# Reading a Nanobody Interface, One Mutation at a Time

Our target is a CoA-binding protein from a bacterium of the FCB group, and the chain we work with may be only one domain of it. Proteins of this family are known for recognising coenzyme A.

Target sequence: MEIQQAITTFLSAPAFAVAGASKNRSKYGNKILRCYLQNGRTAFPINPGCSDVEGHKCYTSISALPEPIESLSIITSPDVTARVVEEAIKSCVRNIWMQPGATHAGAIQRAEDAGLNVISGGPCVLVVLGYQEEA

The binder is a nanobody of 117 residues, numbered here straight along the chain rather than by an antibody scheme.

Starting nanobody: QVQLVESGGGLVQAGDSLRLSCAASGRTASFYWWGWFRQAPGKERERVASILIKRGLIDYADSVKGRFTISRDNAKRTLYLQMNTLKPEDTAVYYCAALTRSGKQYWGQGTQVTVSS

Computed backbone of the complex, before any changes:
Amino acid sequence: MEIQQAITTFLSAPAFAVAGASKNRSKYGNKILRCYLQNGRTAFPINPGCSDVEGHKCYTSISALPEPIESLSIITSPDVTARVVEEAIKSCVRNIWMQPGATHAGAIQRAEDAGLNVISGGPCVLVVLGYQEEA
Amino acid sequence: QVQLVESGGGLVQAGDSLRLSCAASGRTASFYWWGWFRQAPGKERERVASILIKRGLIDYADSVKGRFTISRDNAKRTLYLQMNTLKPEDTAVYYCAALTRSGKQYWGQGTQVTVSS
């Protein structure tokens, strides 16, 4: 799948999940959530260490989400990324976007072998959606 | 348009078994994911069990592993949840949900399961 088609497919989902969401507004996990929200998209933060992010309930895992979610943004350390990808393979997630710094080569291979659409290696959803920090 | 209709709920005693059904009616849909959620009073909705249709992968919430079994009958377009060794904490409204290959979600209206001690 061409990278532009992969991005288009990812963004066509009606709702998104953000693994590695953060209450800290200087962290990308917070900026990614706010990016979806400022673009009018429904997004669910996932972080076992938080109860809410930017006024939205924060979930402990993909399996704890209150509805099936197809598109998952990952902004975690590479070791955590590998574990999140294993959960995603068993869920209805079809599209994964590993932000810069969250990539894990083994996890990419596992997700692709399972038939998931994987975006990694440089593209940033903040750039693609035109994120505005002061919005 | 697809409709999901749950049935089989009711009041049972702890230790009993119950089988829920979810019938898919309407235009034929190619489901990618088909599963069960539940919502107990005062709690958030949670996933119980699911099937990834194309890959044949079945997954269960930890709280129901070994007690609940999900299955489907393609000819009847029906999803089942066999619930054995029921506990009071299994009391909830159980919802059937499906995701089509085009990404459209369908939800049933829910069926009540009440487990008394």

A word of caution: the structures and the outcomes in this talk are all computed, none are measured, and any of them could be wrong.

Now the site. The starting nanobody sits on a stretch of target loop from Leu65 to Pro68, with Glu70 close by, and on a second stretch from Ile89 to Arg94. The first is rich in proline; the second mixes the charges of Lys90 and Arg94 with small residues such as Ser91 and Cys92. On the binder's side, Tyr32 and Trp33 in CDR1 meet Cys92. Leu52 and Arg55 in CDR2 cover Ile89 to Ser91. Leu99, Arg101 and Gln105 in CDR3 reach Pro68, Glu70, Cys92 and Arg94. The framework helps too: Phe37, Arg45 and Trp107 lie along the proline stretch, and Glu44 meets Lys57.

Each trial changes the incumbent, meaning the best design so far.

## Trial 1: Asp59 to Tyr

We begin in CDR2. Asp59 sits at the edge of the interface, where it makes only light contact with the target's Lys90. The mutation replaces a small, negatively charged side chain with a large aromatic one.

Grafting Asp59 to Tyr onto the incumbent is predicted to loosen its grip on the target, and by a large margin. The starting design remains the incumbent. The model cannot place the variant reliably, so there are no new contacts to read. A plausible reason is the loss of a negative charge beside a lysine.

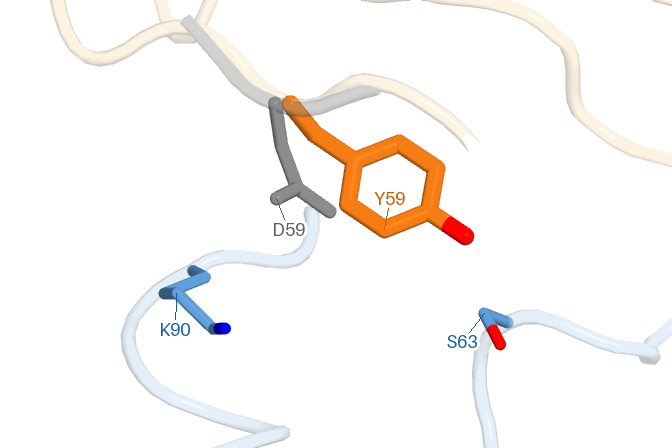
Asp59 to Tyr, with the variant laid onto the earlier design's pose; the old side chain is gray, the new one orange, and the target's Ser63 and Lys90 blue. Each close-up shows one of several predicted models, with close polar atoms joined by dashes; the description keeps to bonds found in a majority of the models.

## Trial 2: Lys54 to Asp

Still in CDR2, Lys54 has no steady contact with the target. The mutation reverses its charge, from positive to negative.

Lys54 to Asp is likely an improvement, by the model's reckoning a clear one, and it becomes the incumbent. Asp54 itself still touches nothing steadily. The changes appear elsewhere: Tyr32 now hydrogen-bonds to Glu70, Glu44 forms a salt bridge with Lys57, and Arg47 hydrogen-bonds to the backbone of Ser63. No direct contact explains the gain. Perhaps a negative charge simply suits this side of the binder better, with Lys90 in the neighbourhood.

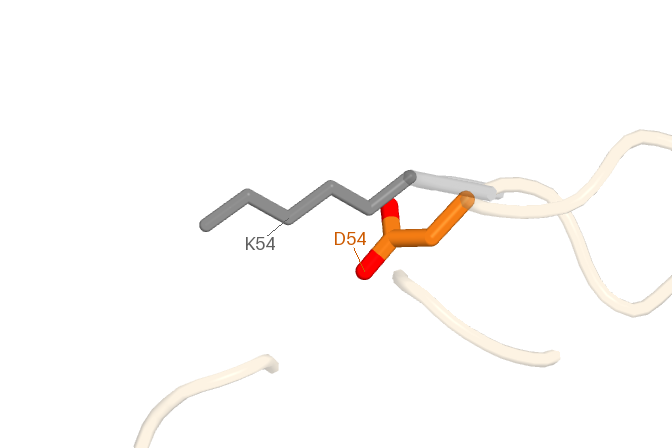
Lys54 to Asp, where no target residue is close enough to be drawn.

## Trial 3: Trp33 to Phe and Gly103 to Met

Two mutations arrive together. Trp33, in CDR1, rests against Pro68 and Cys92 of the target. Gly103, in CDR3, has no side chain to offer and only grazes Glu70 and Arg94.

In silico, Trp33 to Phe with Gly103 to Met should lower affinity for the target, a plain loss rather than a large one. The incumbent stays. Phe33 keeps both of tryptophan's partners, while Met103 reaches Thr9 and Glu70. The contact list therefore looks no poorer, and it does not explain the result. Phenylalanine's smaller aromatic surface may cover the site less well, but the pair cannot tell us which mutation is responsible.

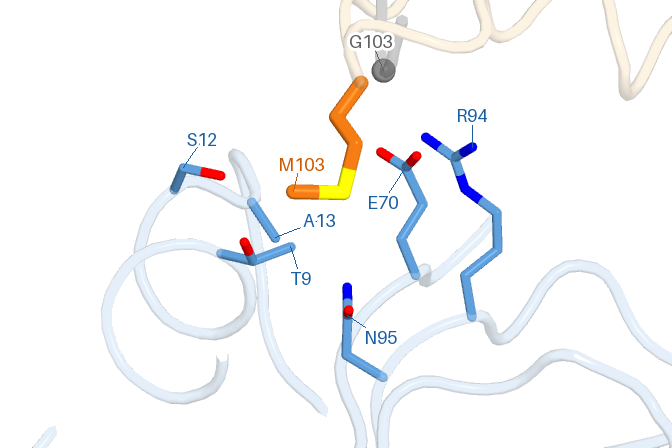
Gly103 to Met, shown with the target's Thr9, Ser12, Ala13, Glu70, Arg94 and Asn95.

## Trial 4: Gly103 to Met and Gln105 to His

Gly103 to Met returns, this time beside a different partner. Gln105, also in CDR3, hydrogen-bonds to the backbone of Pro68 and lies against that same residue.

Gly103 to Met with Gln105 to His likely favors complex formation, and the predicted gain is large. This double mutant is the new incumbent. Met103 now covers Thr9, Ala13 and Glu70. His105 touches Pro14 and Pro68 and hydrogen-bonds to Glu70, while Tyr32 gives up its own hydrogen bond to Glu70. The likely reason is more buried surface plus a polar partner for the glutamate, though the two mutations share the credit.

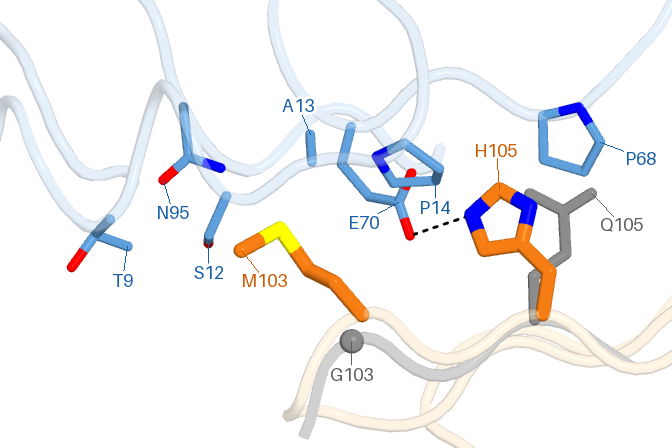
Gly103 to Met and Gln105 to His, shown with the target's Thr9, Ser12, Ala13, Pro14, Pro68, Glu70 and Asn95.

## Trial 5: Met103 to Lys

Now position 103 is tested alone. Met103 lies against Thr9, Ala13 and Glu70, and the mutation swaps its greasy chain for one that ends in a positive charge.

Grafting Met103 to Lys onto the incumbent loosens its predicted grip on the target, and the drop is large. The incumbent stands. Lys103 makes a hydrogen bond to Ser12, but the methionine's contacts are gone. Leu52 also loses Ser91, and His105 loses Pro68. A charged side chain probably pays a price for sitting where a nonpolar one was buried, and one new hydrogen bond does not seem to cover it.

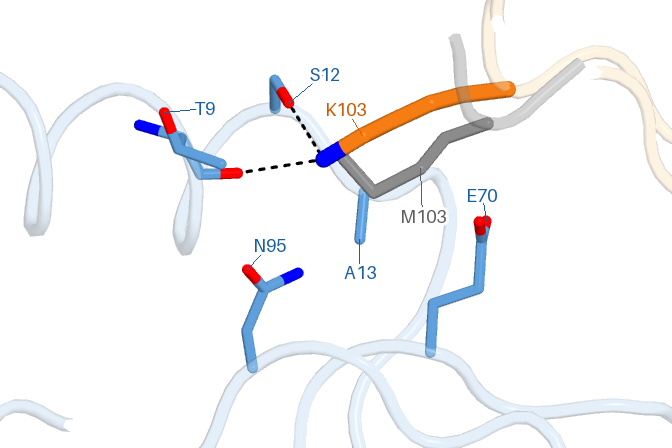
Met103 to Lys, shown with the target's Thr9, Ser12, Ala13, Glu70 and Asn95.

## Trial 6: Leu99 to Val

Leu99, in CDR3, nestles against Pro68, Glu70 and Cys92. Valine is also greasy, but shorter and branched closer to the backbone.

Leu99 to Val is likely an improvement, a clear one in the prediction, and it is carried forward as the incumbent. Val99 touches the same three target residues. The only listed change is a loss: Arg101 no longer lies against Arg94. The contacts, then, do not account for the gain. A smaller side chain may simply fit this spot with less crowding.

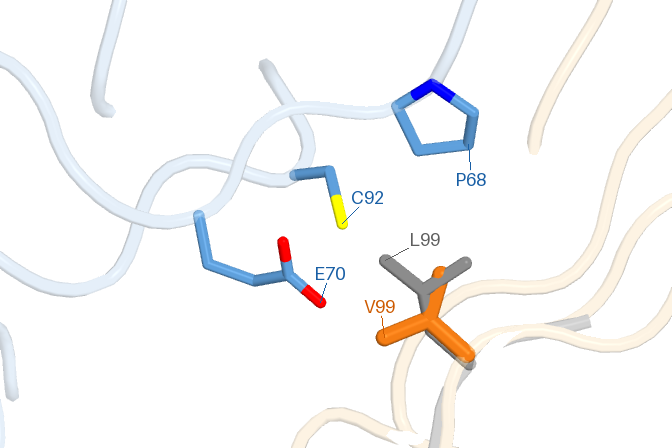
Leu99 to Val, shown with the target's Pro68, Glu70 and Cys92.

## Trial 7: Leu57 to Val

Back to CDR2. Leu57 sits at the rim and only brushes Ile89. Again the mutation trades one greasy side chain for a smaller one.

In silico, Leu57 to Val should not alter affinity for the target to any real extent, so the incumbent is kept. Val57 rests against Lys90, and Arg55 adds a hydrogen bond to the backbone of Ala114. These small gains do not register in the predicted outcome. The likely reason is that the two side chains are so alike in character.

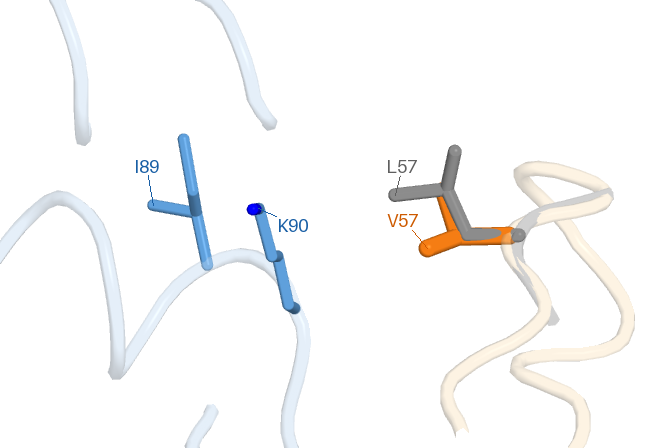
Leu57 to Val, shown with the target's Ile89 and Lys90.

## Trial 8: His105 to Leu

His105 touches Pro14, Pro68 and Glu70, and hydrogen-bonds to Glu70. Leucine is of broadly similar size but cannot form that bond.

His105 to Leu likely disfavors complex formation, with a large predicted loss, and the incumbent remains. Leu105 keeps only Pro68. Contact with Pro14 and Glu70 disappears, and the hydrogen bond goes with it. A nonpolar side chain probably leaves the glutamate without a polar partner.

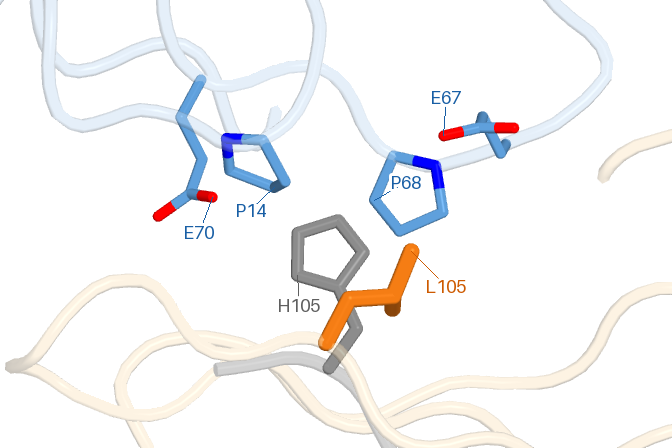
His105 to Leu, shown with the target's Pro14, Glu67, Pro68 and Glu70.

## Trial 9: Leu57 to Arg

Position 57 comes round again. Leu57 still makes just a light contact with Ile89, and here it gives way to a long, positively charged side chain.

Grafting Leu57 to Arg onto the incumbent is expected to loosen its grip on the target, and severely. The incumbent holds. Arg57 does make contact, but with Lys90, which puts two positive charges close together. Repulsion between them is the likely reason: more contact is not better contact when the charges match.

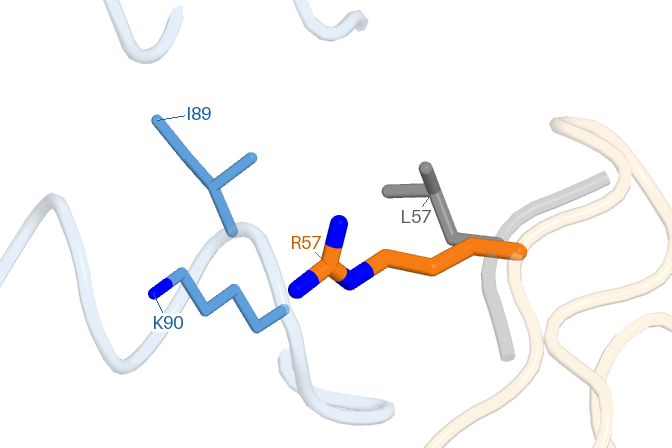
Leu57 to Arg, shown with the target's Ile89 and Lys90.

## Trial 10: Leu52 to Tyr

Leu52, in CDR2, lies against Lys90 and Ser91. The mutation puts a bulkier aromatic side chain in its place.

Leu52 to Tyr is likely a setback, and a large one as modelled. The incumbent is unchanged. The variant has no dependable predicted pose, so we cannot say what Tyr52 would touch. Its size is the natural suspect, since tyrosine may not fit the space that leucine fills.

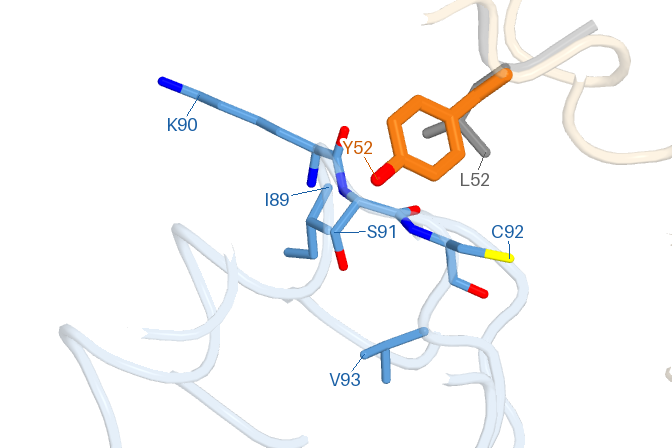
Leu52 to Tyr, with the variant laid onto the earlier design's pose, shown with the target's Ile89, Lys90, Ser91, Cys92 and Val93.

## Trial 11: Tyr32 to Pro and Asp59 to Tyr

Asp59 to Tyr reappears, now paired with a CDR1 mutation. Tyr32 lies against Cys92 and Arg94; Asp59 still makes light contact with Lys90.

In silico, Tyr32 to Pro with Asp59 to Tyr should lower affinity for the target, by a plain margin. The incumbent stays. Pro32 keeps only a faint touch on Arg94, and Val99 loses Cys92. Tyr59 does find Ser63, while Arg47 and Arg55 hydrogen-bond to the backbones of Glu67 and Val93. Those additions seem not to make up for the lost aromatic surface at position 32, though the blame may be shared.

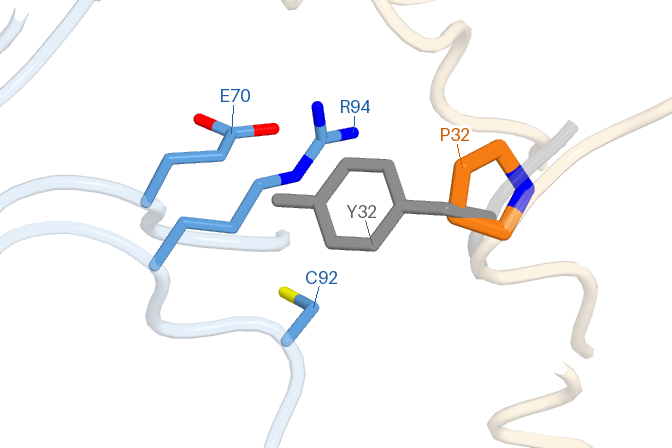
Tyr32 to Pro, shown with the target's Glu70, Cys92 and Arg94.

## Trial 12: Leu57 to Gln and His105 to Arg

This pair spans two loops. Leu57 grazes Ile89 from CDR2. His105, in CDR3, holds Pro14, Pro68 and Glu70, with its hydrogen bond to the glutamate.

Leu57 to Gln with His105 to Arg likely disfavors complex formation, and the predicted loss is large. The incumbent survives. Neither new side chain can be placed with confidence, so no contacts explain the result. On paper an arginine could pair with Glu70, yet any such attraction does not rescue this double mutant. Which mutation does the harm is left open.

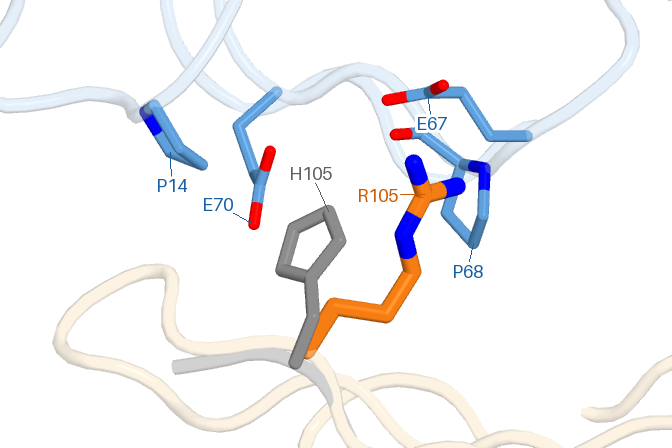
His105 to Arg, with the variant laid onto the earlier design's pose, shown with the target's Pro14, Glu67, Pro68 and Glu70.

## Trial 13: Trp33 to Ile and Met103 to Trp

Trp33 covers Pro68 and Cys92. Met103 covers Thr9, Ser12, Ala13 and Glu70. The mutations remove an aromatic ring system from CDR1 and place one in CDR3.

Grafting Trp33 to Ile with Met103 to Trp onto the incumbent loosens its computed grip on the target by a wide margin, and the incumbent is retained. Once more the model gives no trustworthy position for either new side chain. Lost aromatic surface at 33 and excess bulk at 103 are both possible causes, and this trial cannot separate them.

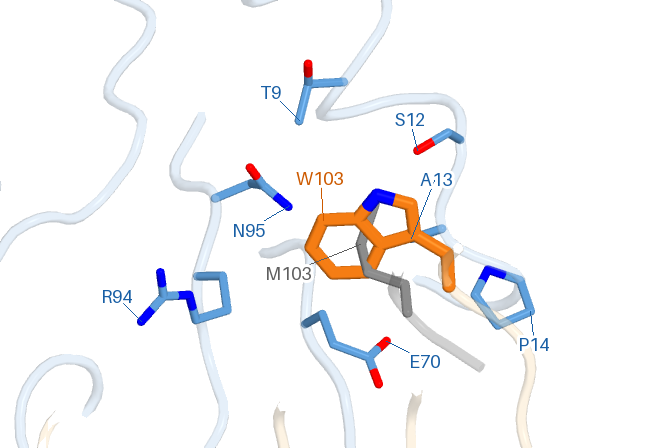
Met103 to Trp, shown with the target's Thr9, Ser12, Ala13, Pro14, Glu70, Arg94 and Asn95.

## Trial 14: Leu52 to His and Arg101 to Thr

Leu52 rests on Lys90 and Ser91. Arg101, in CDR3, hydrogen-bonds to Arg94 through its own backbone.

Leu52 to His with Arg101 to Thr is likely a setback, a plain one in the prediction. The incumbent stays in place. His52 only skims Ile89 and Ser91, and Val99 loses Cys92. Thr101 keeps the backbone hydrogen bond, Leu57 settles on Ile89, and Arg55 reaches the backbone of Ala114. The weaker contact at 52 is a reasonable suspect, since histidine is more polar than leucine, but the mutations are not separated.

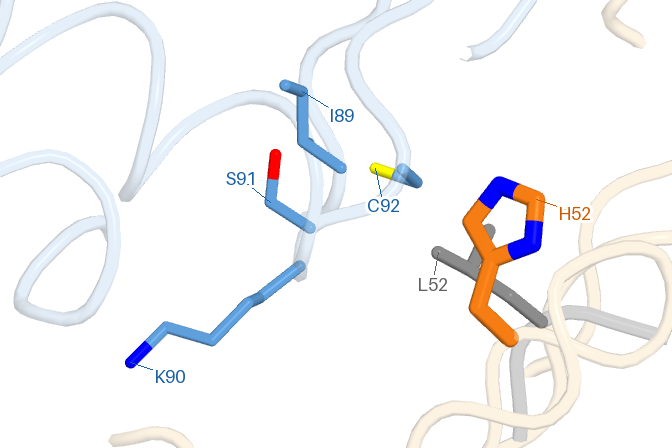
Leu52 to His, shown with the target's Ile89, Lys90, Ser91 and Cys92.

## Trial 15: Tyr32 to Leu and Arg55 to Pro

Tyr32 lies against Cys92 and Arg94. Arg55, in CDR2, hydrogen-bonds to the backbone of Ile89 and rests on Ala114.

In silico, Tyr32 to Leu with Arg55 to Pro should lower affinity for the target, and substantially. The incumbent is not displaced. Leu32 keeps Arg94 but loses Cys92, Pro55 has no steady contact, and the backbone hydrogen bond from Arg101 to Arg94 is lost. Proline's side chain cannot hydrogen-bond as arginine's does, which probably contributes, though the change at 32 may matter as well.

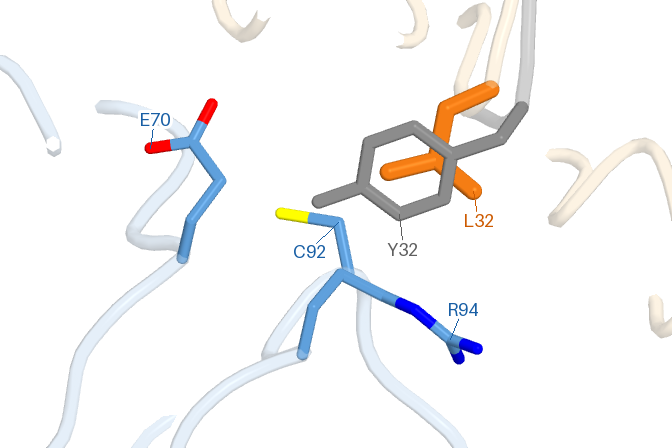
Tyr32 to Leu, shown with the target's Glu70, Cys92 and Arg94.

## The best design

The overall best is the design that emerges from trial 6. It carries Lys54 to Asp, Leu99 to Val, Gly103 to Met and Gln105 to His, and it is predicted to bind far better than the starting nanobody.

Final nanobody: QVQLVESGGGLVQAGDSLRLSCAASGRTASFYWWGWFRQAPGKERERVASILIDRGLIDYADSVKGRFTISRDNAKRTLYLQMNTLKPEDTAVYYCAAVTRSMKHYWGQGTQVTVSS

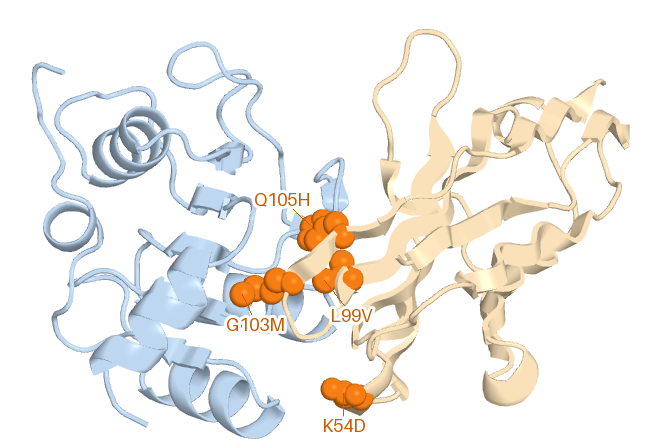
The whole final complex, with the target in pale blue, the binder in pale orange, and the side chains that differ from the start as orange spheres.

## What this target wants from a binder

The predictions favor a binder that matches each patch of the target in character.

In CDR3, position 103 favors a flexible, greasy side chain: methionine sits over Thr9, Ser12, Ala13 and Glu70, and lysine is predicted to be much worse there. Position 105 favors histidine, which touches the prolines and hydrogen-bonds to Glu70; leucine loses that bond, and arginine fares badly in a pair. Position 99 favors compact, greasy valine against Pro68, Glu70 and Cys92.

In CDR2, leucine at 52 is the best choice seen. Tyrosine is much worse, and histidine is worse in a pair. Around Lys90, avoid adding positive charge: arginine at 57 is costly, while leucine and valine there are equivalent. Aspartate is favored at 54, though no contact shows why, and it is also the safer choice at 59. Arginine at 55 looks worth keeping for its hydrogen bond to Ile89's backbone, but it was replaced only alongside another mutation.

In CDR1, keep the aromatics, Tyr32 and Trp33. Every replacement is predicted to be worse, although each came with a second mutation, so this lesson is tentative.

The framework residues Phe37, Glu44, Arg45 and Trp107 hold the proline stretch and Lys57 in the modelled complex. None was varied, so their importance is inferred from contacts alone.

Finally, a count of contacts is a poor guide by itself. Arg57 gains one and loses badly, while Val99 gains none and comes out ahead.